Nanobody substitutions against an AlpA family phage regulatory protein

The target was an AlpA family phage regulatory protein from the Telluria group.

Target sequence: MTHFNQRHSPPYKKADNIPIALQVTTPAPQELPPKFQELIDAAQASPNRSLLKLPETAKRSAMGESTIWRDVSRMTFVPPIRISIRSVAWIEAEVDALLAAKALISRTGAKVNLADFVTALIAA

Starting nanobody, numbered sequentially rather than by an antibody scheme: QVQLVESGGGLVQAGGSLRLSCAASGSIADAIMVGWYRQAPGKQRELVAAIVIDGSINYADSVKGRFTLSRDNAKNTVYLQMNSLKPEDTAVYYCNVLDYKQYWGQGTQVTVSS

Here is the predicted structure of the unmutated complex.
Amino acid sequence: MTHFNQRHSPPYKKADNIPIALQVTTPAPQELPPKFQELIDAAQASPNRSLLKLPETAKRSAMGESTIWRDVSRMTFVPPIRISIRSVAWIEAEVDALLAAKALISRTGAKVNLADFVTALIAA
Amino acid sequence: QVQLVESGGGLVQAGGSLRLSCAASGSIADAIMVGWYRQAPGKQRELVAAIVIDGSINYADSVKGRFTLSRDNAKNTVYLQMNSLKPEDTAVYYCNVLDYKQYWGQGTQVTVSS
Repeated sequence: MTHFNQRHSPPYKKADNIPIALQVTTPAPQELPPKFQELIDAAQASPNRSLLKLPETAKRSAMGESTIWRDVSRMTFVPPIRISIRSVAWIEAEVDALLAAKALISRTGAKVNLADFVTALIAA
Repeated sequence: QVQLVESGGGLVQAGGSLRLSCAASGSIADAIMVGWYRQAPGKQRELVAAIVIDGSINYADSVKGRFTLSRDNAKNTVYLQMNSLKPEDTAVYYCNVLDYKQYWGQGTQVTVSS
């Protein structure tokens, strides 16, 4: 997985955006193993739309609140959804799917990129 | 629907500086997250810097002290000032905005030569 989408100036065209297709072919993200895809499918199909605020998300995941935000920014924790102009919440089914994925990695040693898992989990 | 246009990438010698810009087609003031990610050949995409809705800014350890993330909400633009560039900073840099859904730019190449 060595290709990227990018817009840049190579040395000859110094300053401006250049579409990635003109410079480098980028690969798609690696497909997830079936067990991980099953976790995603179950979460996306879940009728449970309960929402969690940050303190409950932290308690449920056994993580500090600042650690959750750091991992959201790294795409290794699920991002929240906006529920109003100034408030966000986490979808419980998505948090549980992430926790299940972490457990599966830990118990089986699976070589799965959590950021790819999260990206697929929240795909609309 | 938000569209993101990155600019400012290019070739620079080690120790040099670049400033990346990401212009958004809509407001980013209340976005859940706004930031930059990068992917080098043969490596996984990684966080460079992001501002989250609580106002905090998260940097990758490898760029702390060298890169500065900022934004201008009036211009709907996010900036990444990259100083003291190293060859390992070579990557495609992507702007990312998370609001009602996640939006990505097309990416801008940064190449740091020795």

All structures and effects on binding described here were predicted by computer, and none was measured.

Round 1. p.Asp30Trp/p.Ile32Tyr/p.Val52Asn came out far behind the starting design in the prediction. In the nanobody's CDR1, Asp30 had made a backbone hydrogen bond to target Arg82, and Ile32 had nestled against target Trp69, Pro80, Arg82 and Val88. Val52 in CDR2 had also touched Trp69. The variant could not be placed reliably, so added aromatic bulk and lost nonpolar contact were both possible causes.

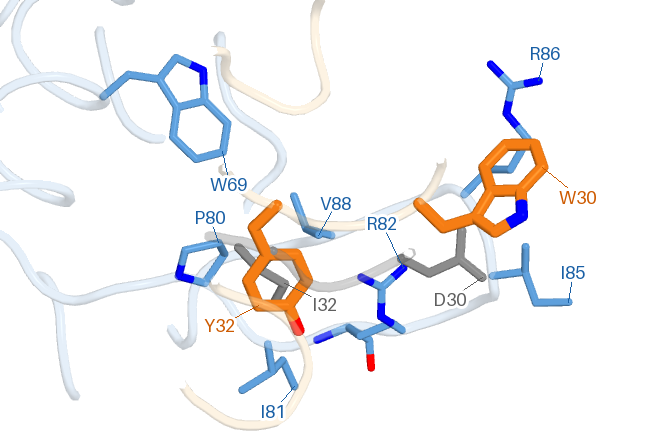
Close-up of p.Asp30Trp/p.Ile32Tyr near target Trp69, Pro80, Arg82 and Val88, with old side chains gray, new ones orange and target residues blue. Each close-up shows one of several predicted models, with close polar atoms joined by dashes; the text follows the consensus of the predictions, so the two can differ.

Round 2. p.Val52Ile left the prediction essentially level with the starting design. Isoleucine lay against target Trp69 as valine had, and the nanobody moved so that its Met33 also reached that ring. The site seemed to have room for an extra carbon without rewarding it, and valine was retained.

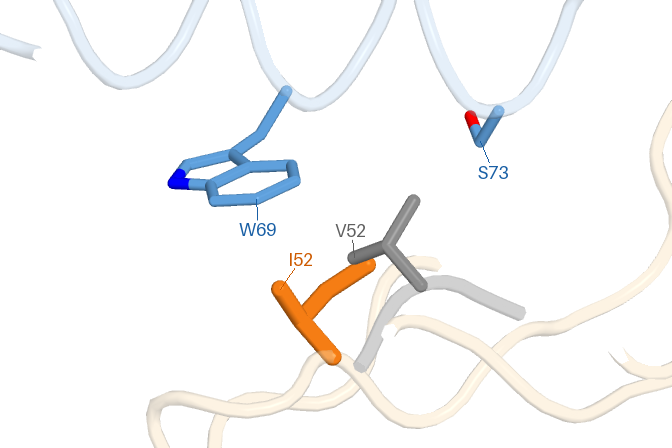
p.Val52Ile beside target Trp69 and Ser73.

Round 3. p.Ile32Glu was computed to be strongly unfavorable. Isoleucine's contacts with target Trp69, Pro80, Arg82 and Val88 gave way to an uncertain complex. Glutamate might have been expected to pair with Arg82, but a longer, charged side chain probably fitted poorly among the otherwise nonpolar neighbors.

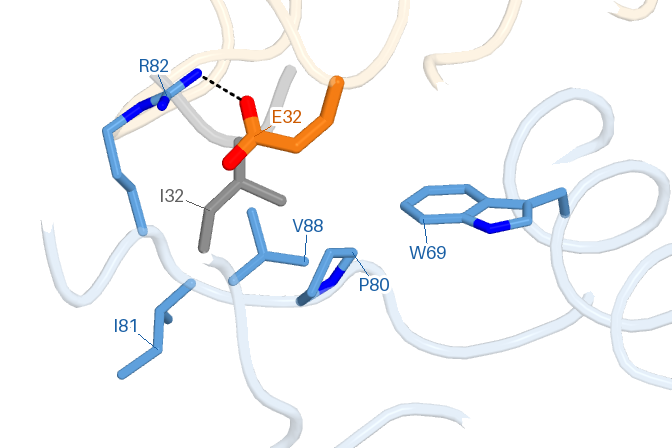
p.Ile32Glu among target Trp69, Pro80, Ile81, Arg82 and Val88.

Round 4. With p.Asp30Asn/p.Met33Pro/p.Val52Ile, the prediction fell far behind the starting design. Met33 in CDR1 had rested on the target helix at Val72 and Ser73, and no dependable binding mode emerged for the variant. Proline shortens the side chain and constrains the backbone, which made it a plausible cause, although it was not tested alone.

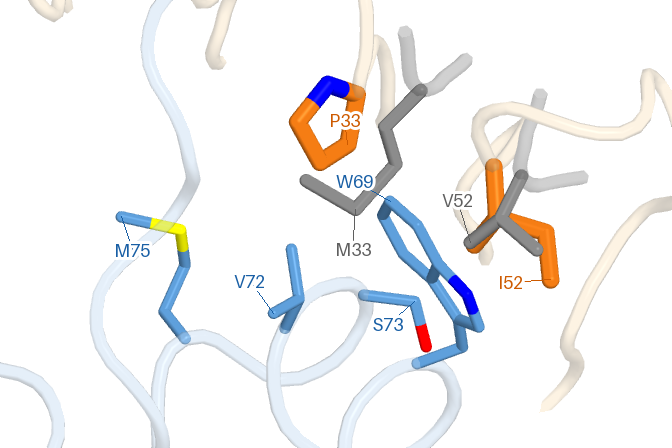
p.Met33Pro/p.Val52Ile facing target Trp69, Val72, Ser73 and Met75.

Round 5. p.Ile32Leu/p.Val52Tyr/p.Gln102Gly was computed to be highly unfavorable. It altered both Ile32 and Val52, which had flanked target Trp69, and removed the CDR3 side chain of Gln102, which had only grazed target Met75 and Ile122. The modelled complex was too uncertain to show which change mattered.

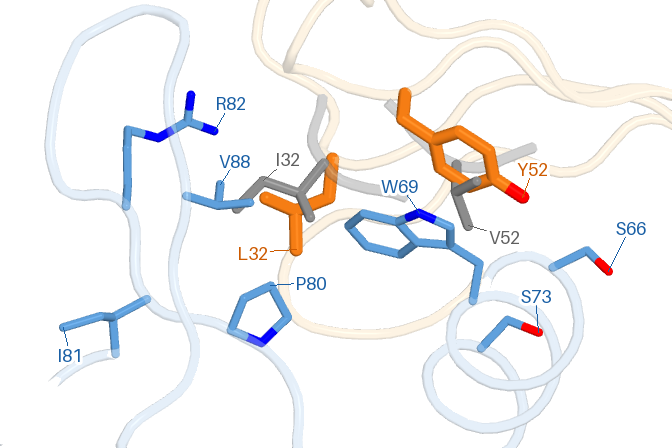
p.Ile32Leu/p.Val52Tyr with target Trp69, Ser73, Pro80, Arg82 and Val88.

Round 6. p.Ile32Leu on its own came out far behind in the prediction. The close fit against target Trp69, Pro80, Arg82 and Val88 was replaced by no credible arrangement, so this substitution could have sufficed for the loss in round 5. Leucine matches isoleucine in size and hydrophobicity but branches one carbon farther from the backbone, suggesting that shape mattered here.

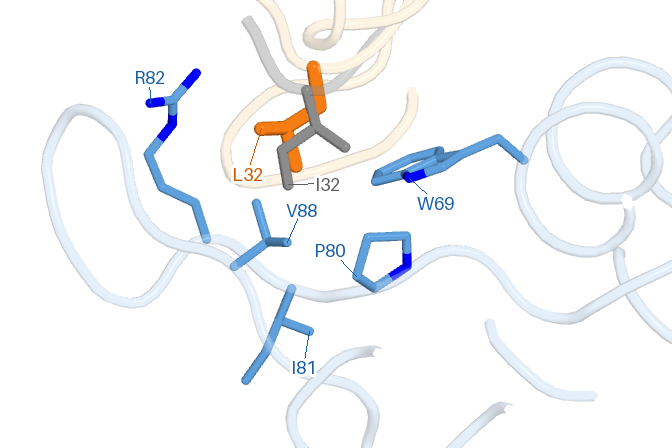
p.Ile32Leu next to target Trp69, Pro80, Arg82 and Val88.

Round 7. p.Gln102Met was computed to be favorable and became the best design so far. Where glutamine had merely brushed target Met75 and Ile122, methionine settled against Met75 as the nanobody repositioned. A flexible, nonpolar side chain probably suited this loop methionine better than a polar amide did. Met102 was carried forward.

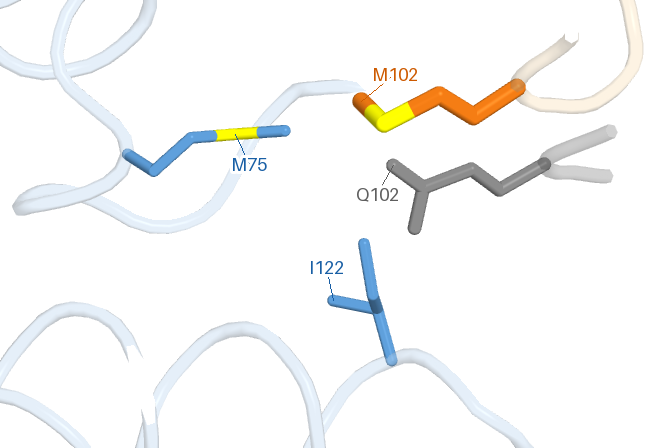
p.Gln102Met near target Met75 and Ile122.

Round 8. p.Ala31Glu/p.Ile32Trp/p.Asn58Leu came out far behind the round 7 design in the prediction. Ala31 in CDR1 had been at the fringe of target Arg82, and Asn58 in CDR2 had leaned on target Arg70. No trustworthy placement was found for the variant. Tryptophan may have been too large for the site occupied by Ile32, but the other substitutions could also have contributed.

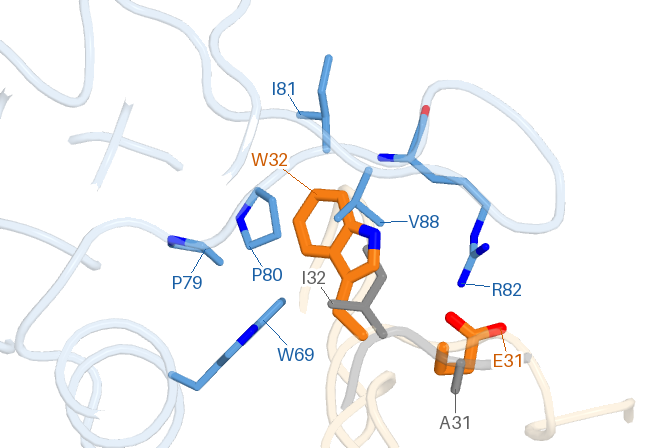
p.Ala31Glu/p.Ile32Trp near target Trp69, Pro80, Arg82 and Val88, with the variant superposed on the earlier design's pose.

Round 9. For p.Ala50Leu, the computed effect was strongly unfavorable. Ala50 in CDR2 had made only glancing contact with target Ser73, yet the leucine variant had no well-defined docking position. The small residue probably left space for the target helix or neighboring nanobody side chains, so sparse contact did not imply room to grow.

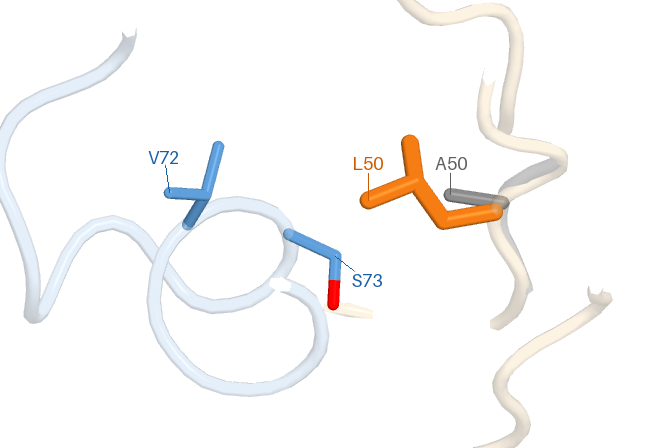
p.Ala50Leu by target Val72 and Ser73, with the variant overlaid on the earlier design's pose.

Round 10. p.Asp30Asn/p.Ala31Trp/p.Tyr100Asp came out behind the best design so far in the prediction. Asn30 kept the backbone hydrogen bond to target Arg82, and Trp31 touched that arginine as faintly as alanine had. In CDR3, Tyr100 had lain against Arg82, whereas Asp100 found no lasting partner. Ile32 also lost Arg82 as the complex rearranged. Reduced packing around the arginine may have been the cost, and the new acid formed no compensating salt bridge.

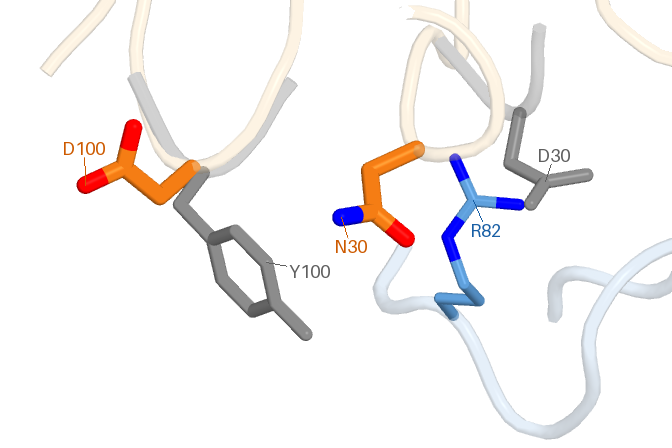
p.Asp30Asn/p.Tyr100Asp around target Arg82, with the old nanobody superposed on the new pose.

Round 11. p.Asp30Asn alone was computed to be neutral and was not adopted. The hydrogen bond to target Arg82 survived a change in orientation, as expected for a backbone interaction that needs no side-chain charge. This pointed to the substitutions at 31 and 100, or the combination, as the source of the round 10 loss.

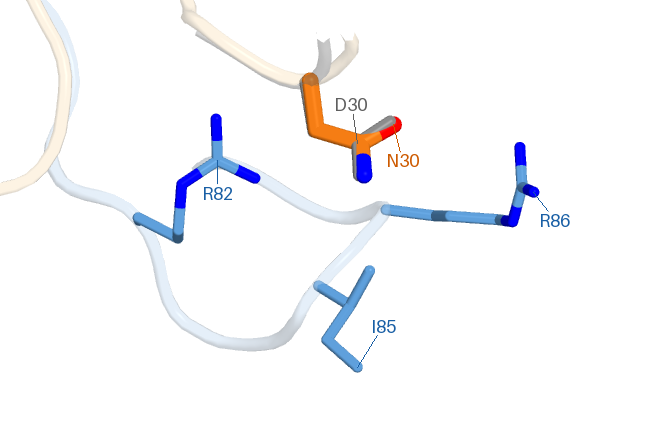
p.Asp30Asn with target Arg82, Ile85 and Arg86.

Round 12. p.Asn58Ile was computed to be very unfavorable. Asparagine had touched target Arg70, while isoleucine met Trp69 instead. In the altered arrangement, nanobody Met33 also reached Trp69, and framework Gln44 lost its hydrogen bond to target Asn113. A polar residue may have better suited this arginine-bearing stretch of helix, and more contact with Trp69 did not compensate.

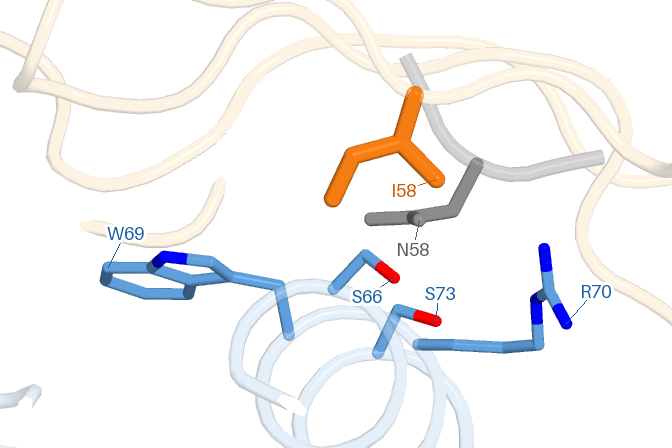
p.Asn58Ile alongside target Ser66, Trp69, Arg70 and Ser73.

Round 13. p.Val52Ile, now with Met102 present, came out level with the best design so far in the prediction. Either side chain rested on target Trp69. The nanobody adjusted and its framework Tyr37 gained contact with target Met75, without a net computed benefit. Val52 stayed.

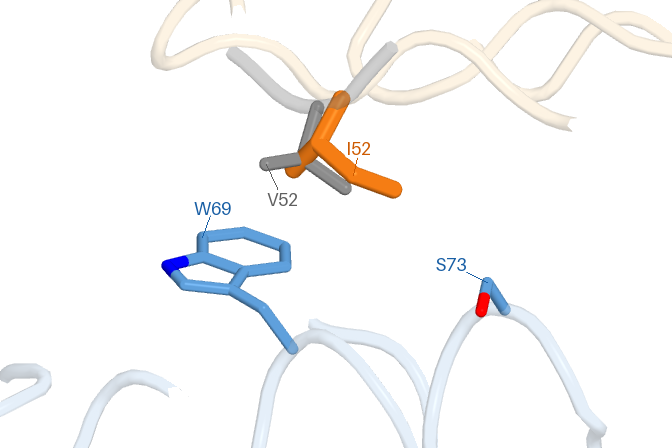
p.Val52Ile against target Trp69 and Ser73.

Round 14. p.Asp30Asn/p.Met33Leu/p.Ile53Met came out ahead in the prediction, and all three substitutions entered the best design so far. Asn30 preserved the backbone bond to target Arg82, and Leu33 took over methionine's contacts with Val72 and Ser73. In CDR2, Ile53 had touched target Trp69, while Met53 extended to Val88 as well. With the nanobody reseated, its Asp54 met Trp69 and its Trp104 met target Val24. Methionine's reach from helix to strand was a plausible benefit, but its contribution was not isolated.

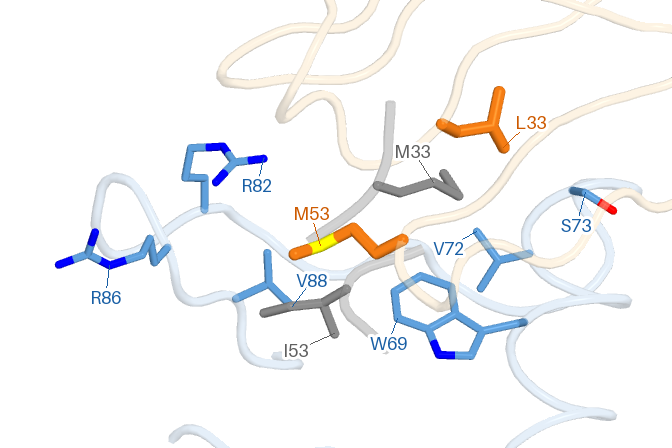
p.Met33Leu/p.Ile53Met with target Trp69, Val72, Ser73 and Val88.

Round 15. p.Ala31Gly/p.Leu33Phe/p.Val52Ile was computed to be strongly unfavorable relative to the round 14 design. The substituted positions kept their partners: Gly31 skimmed target Arg82, Phe33 lay on Val72 and Ser73, and Ile52 on Trp69. However, the nanobody moved, separating its Ile32 from Arg82, Asp54 from Trp69 and Trp104 from Val24. The rigid phenyl ring or a glycine-loosened loop might have disturbed the fit; the two could not be told apart.

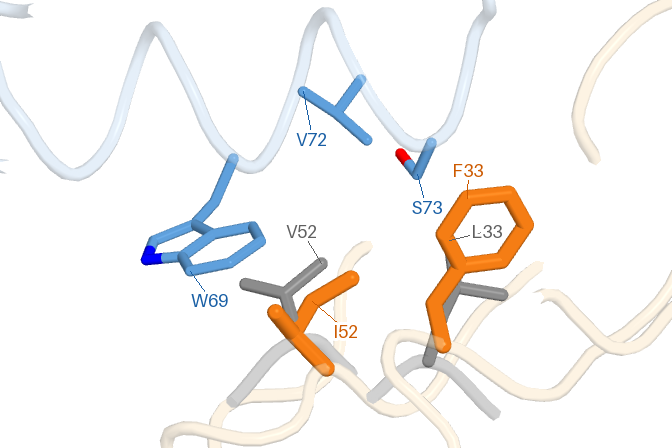
p.Leu33Phe/p.Val52Ile facing target Trp69, Val72 and Ser73.

Round 16. p.Ile32Thr made no clear computed difference, and isoleucine was kept. Threonine retained contact with target Trp69 and Pro80, gave up Val88 and hydrogen-bonded to Arg82 instead of simply resting on it. As the complex adjusted, nanobody Met53 gained target Ser87 and Trp104 lost Val24. Threonine shares isoleucine's branching at the beta carbon, which may explain why it was tolerated despite its polarity.

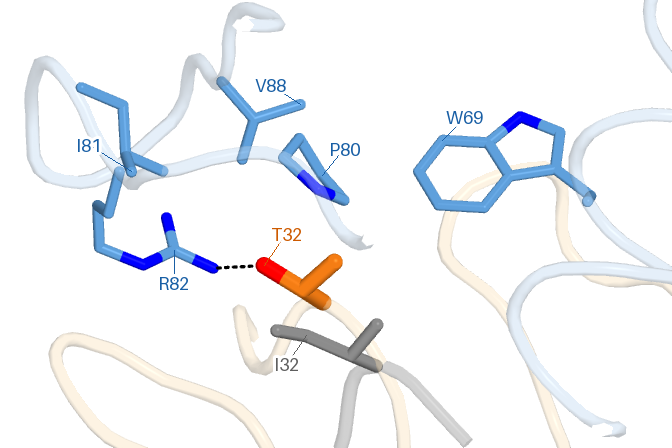
p.Ile32Thr amid target Trp69, Pro80, Arg82 and Val88.

Round 17. p.Ile32Leu came out far behind the round 14 design in the prediction. This time its contacts could be read: leucine held on to target Arg82 and Val88 but lost Trp69 and Pro80, and the displaced nanobody's Trp104 left Val24. The contrast with threonine supported the inference that beta branching mattered more here than hydrophobicity alone.

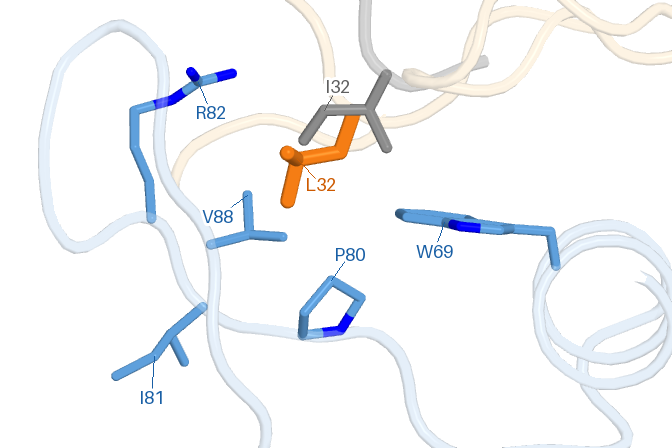
p.Ile32Leu surrounded by target Trp69, Pro80, Arg82 and Val88.

Round 18. p.Leu33Arg was computed to be favorable and was adopted into the best design so far. Leucine had simply lain on target Val72 and Ser73. Arginine kept those contacts, reached Met75 and hydrogen-bonded to the backbone of Val72 and Ser73. Its long side chain probably let it cap exposed carbonyl oxygens at the end of the helix.

The interface reorganized as well. Nanobody Val52 gained target Val72 and Ser73, and Asn58 formed a hydrogen bond to Arg74. In exchange, Ile32 left Trp69, framework Leu47 left Ser73, and Tyr37 lost its hydrogen bond to the Ser73 backbone.

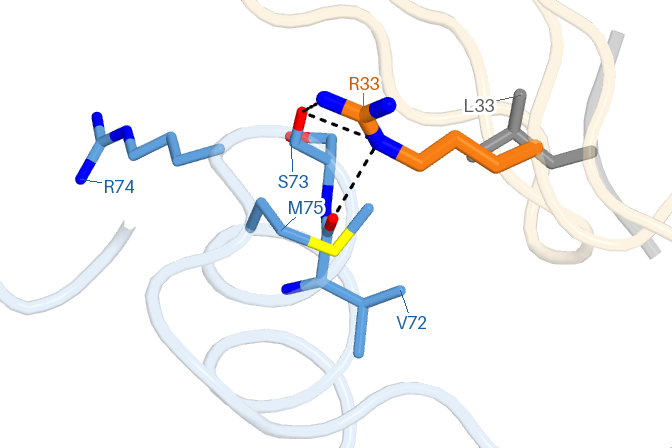
p.Leu33Arg with target Val72, Ser73, Arg74 and Met75.

Round 19. p.Arg33Met/p.Met53Ile/p.Asp54Asn came out far behind the round 18 design in the prediction. Met33 still touched target Val72, Ser73 and Met75 but could not make arginine's hydrogen bonds. Ile53 kept Trp69 and lost Val88, while Asn54 only grazed Trp69, which aspartate had contacted. In the resulting arrangement, nanobody Tyr37 and Leu47 regained Ser73 and Met102 regained Met75, but the Val52 and Asn58 contacts acquired in round 18 disappeared. The loss was consistent with useful roles for Arg33 and Met53, without apportioning them.

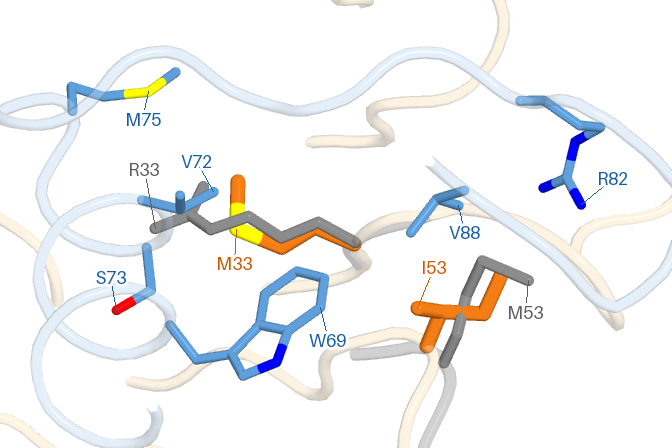
p.Arg33Met/p.Met53Ile near target Trp69, Val72, Ser73, Met75 and Val88, with the old nanobody overlaid on the new pose.

The best design overall was that of round 18, carrying p.Asp30Asn/p.Met33Arg/p.Ile53Met/p.Gln102Met relative to the start. It came out far ahead of the starting design in the prediction, with a confidently modelled interface.

Final sequence: QVQLVESGGGLVQAGGSLRLSCAASGSIANAIRVGWYRQAPGKQRELVAAIVMDGSINYADSVKGRFTLSRDNAKNTVYLQMNSLKPEDTAVYYCNVLDYKMYWGQGTQVTVSS

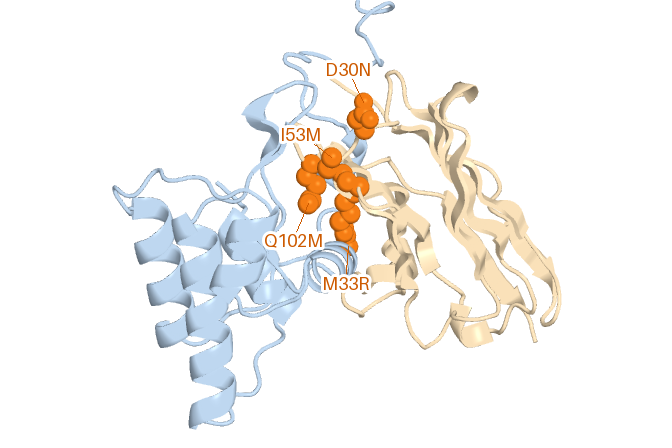
The whole final complex, with the target pale blue, the nanobody pale orange and side chains that differ from the start as orange spheres.

Against this target, the predictions favored a binder that gripped both the helix spanning Trp69 to Arg74 and the neighboring surface at Pro80, Ile81, Arg82 and Val88. On the helix, they favored a long hydrogen-bond donor at nanobody position 33, with arginine engaging the Val72 and Ser73 backbone. They also favored a small residue at 50, valine or isoleucine at 52, and polar Asn58 toward target Arg74.

On the neighboring surface, the predictions favored a compact, beta-branched residue at nanobody position 32, where isoleucine finally lay against Pro80, Ile81 and Val88. Flexible Met53 bridged Trp69 and Val88, although it was never assessed alone. Target Arg82 was held by the backbone of position 30, a salt bridge from Asp99 and the ring of Tyr100. Methionine was preferred to glutamine at 102, though its Met75 contact did not persist in the final model.

The clearest things to avoid, by these predictions, were leucine or glutamate at 32, leucine at 50 and isoleucine at 58. Aromatic residues at 32, proline or phenylalanine at 33, asparagine or tyrosine at 52 and aspartate at 100 appeared only in unfavorable combinations, so the evidence against each was weaker.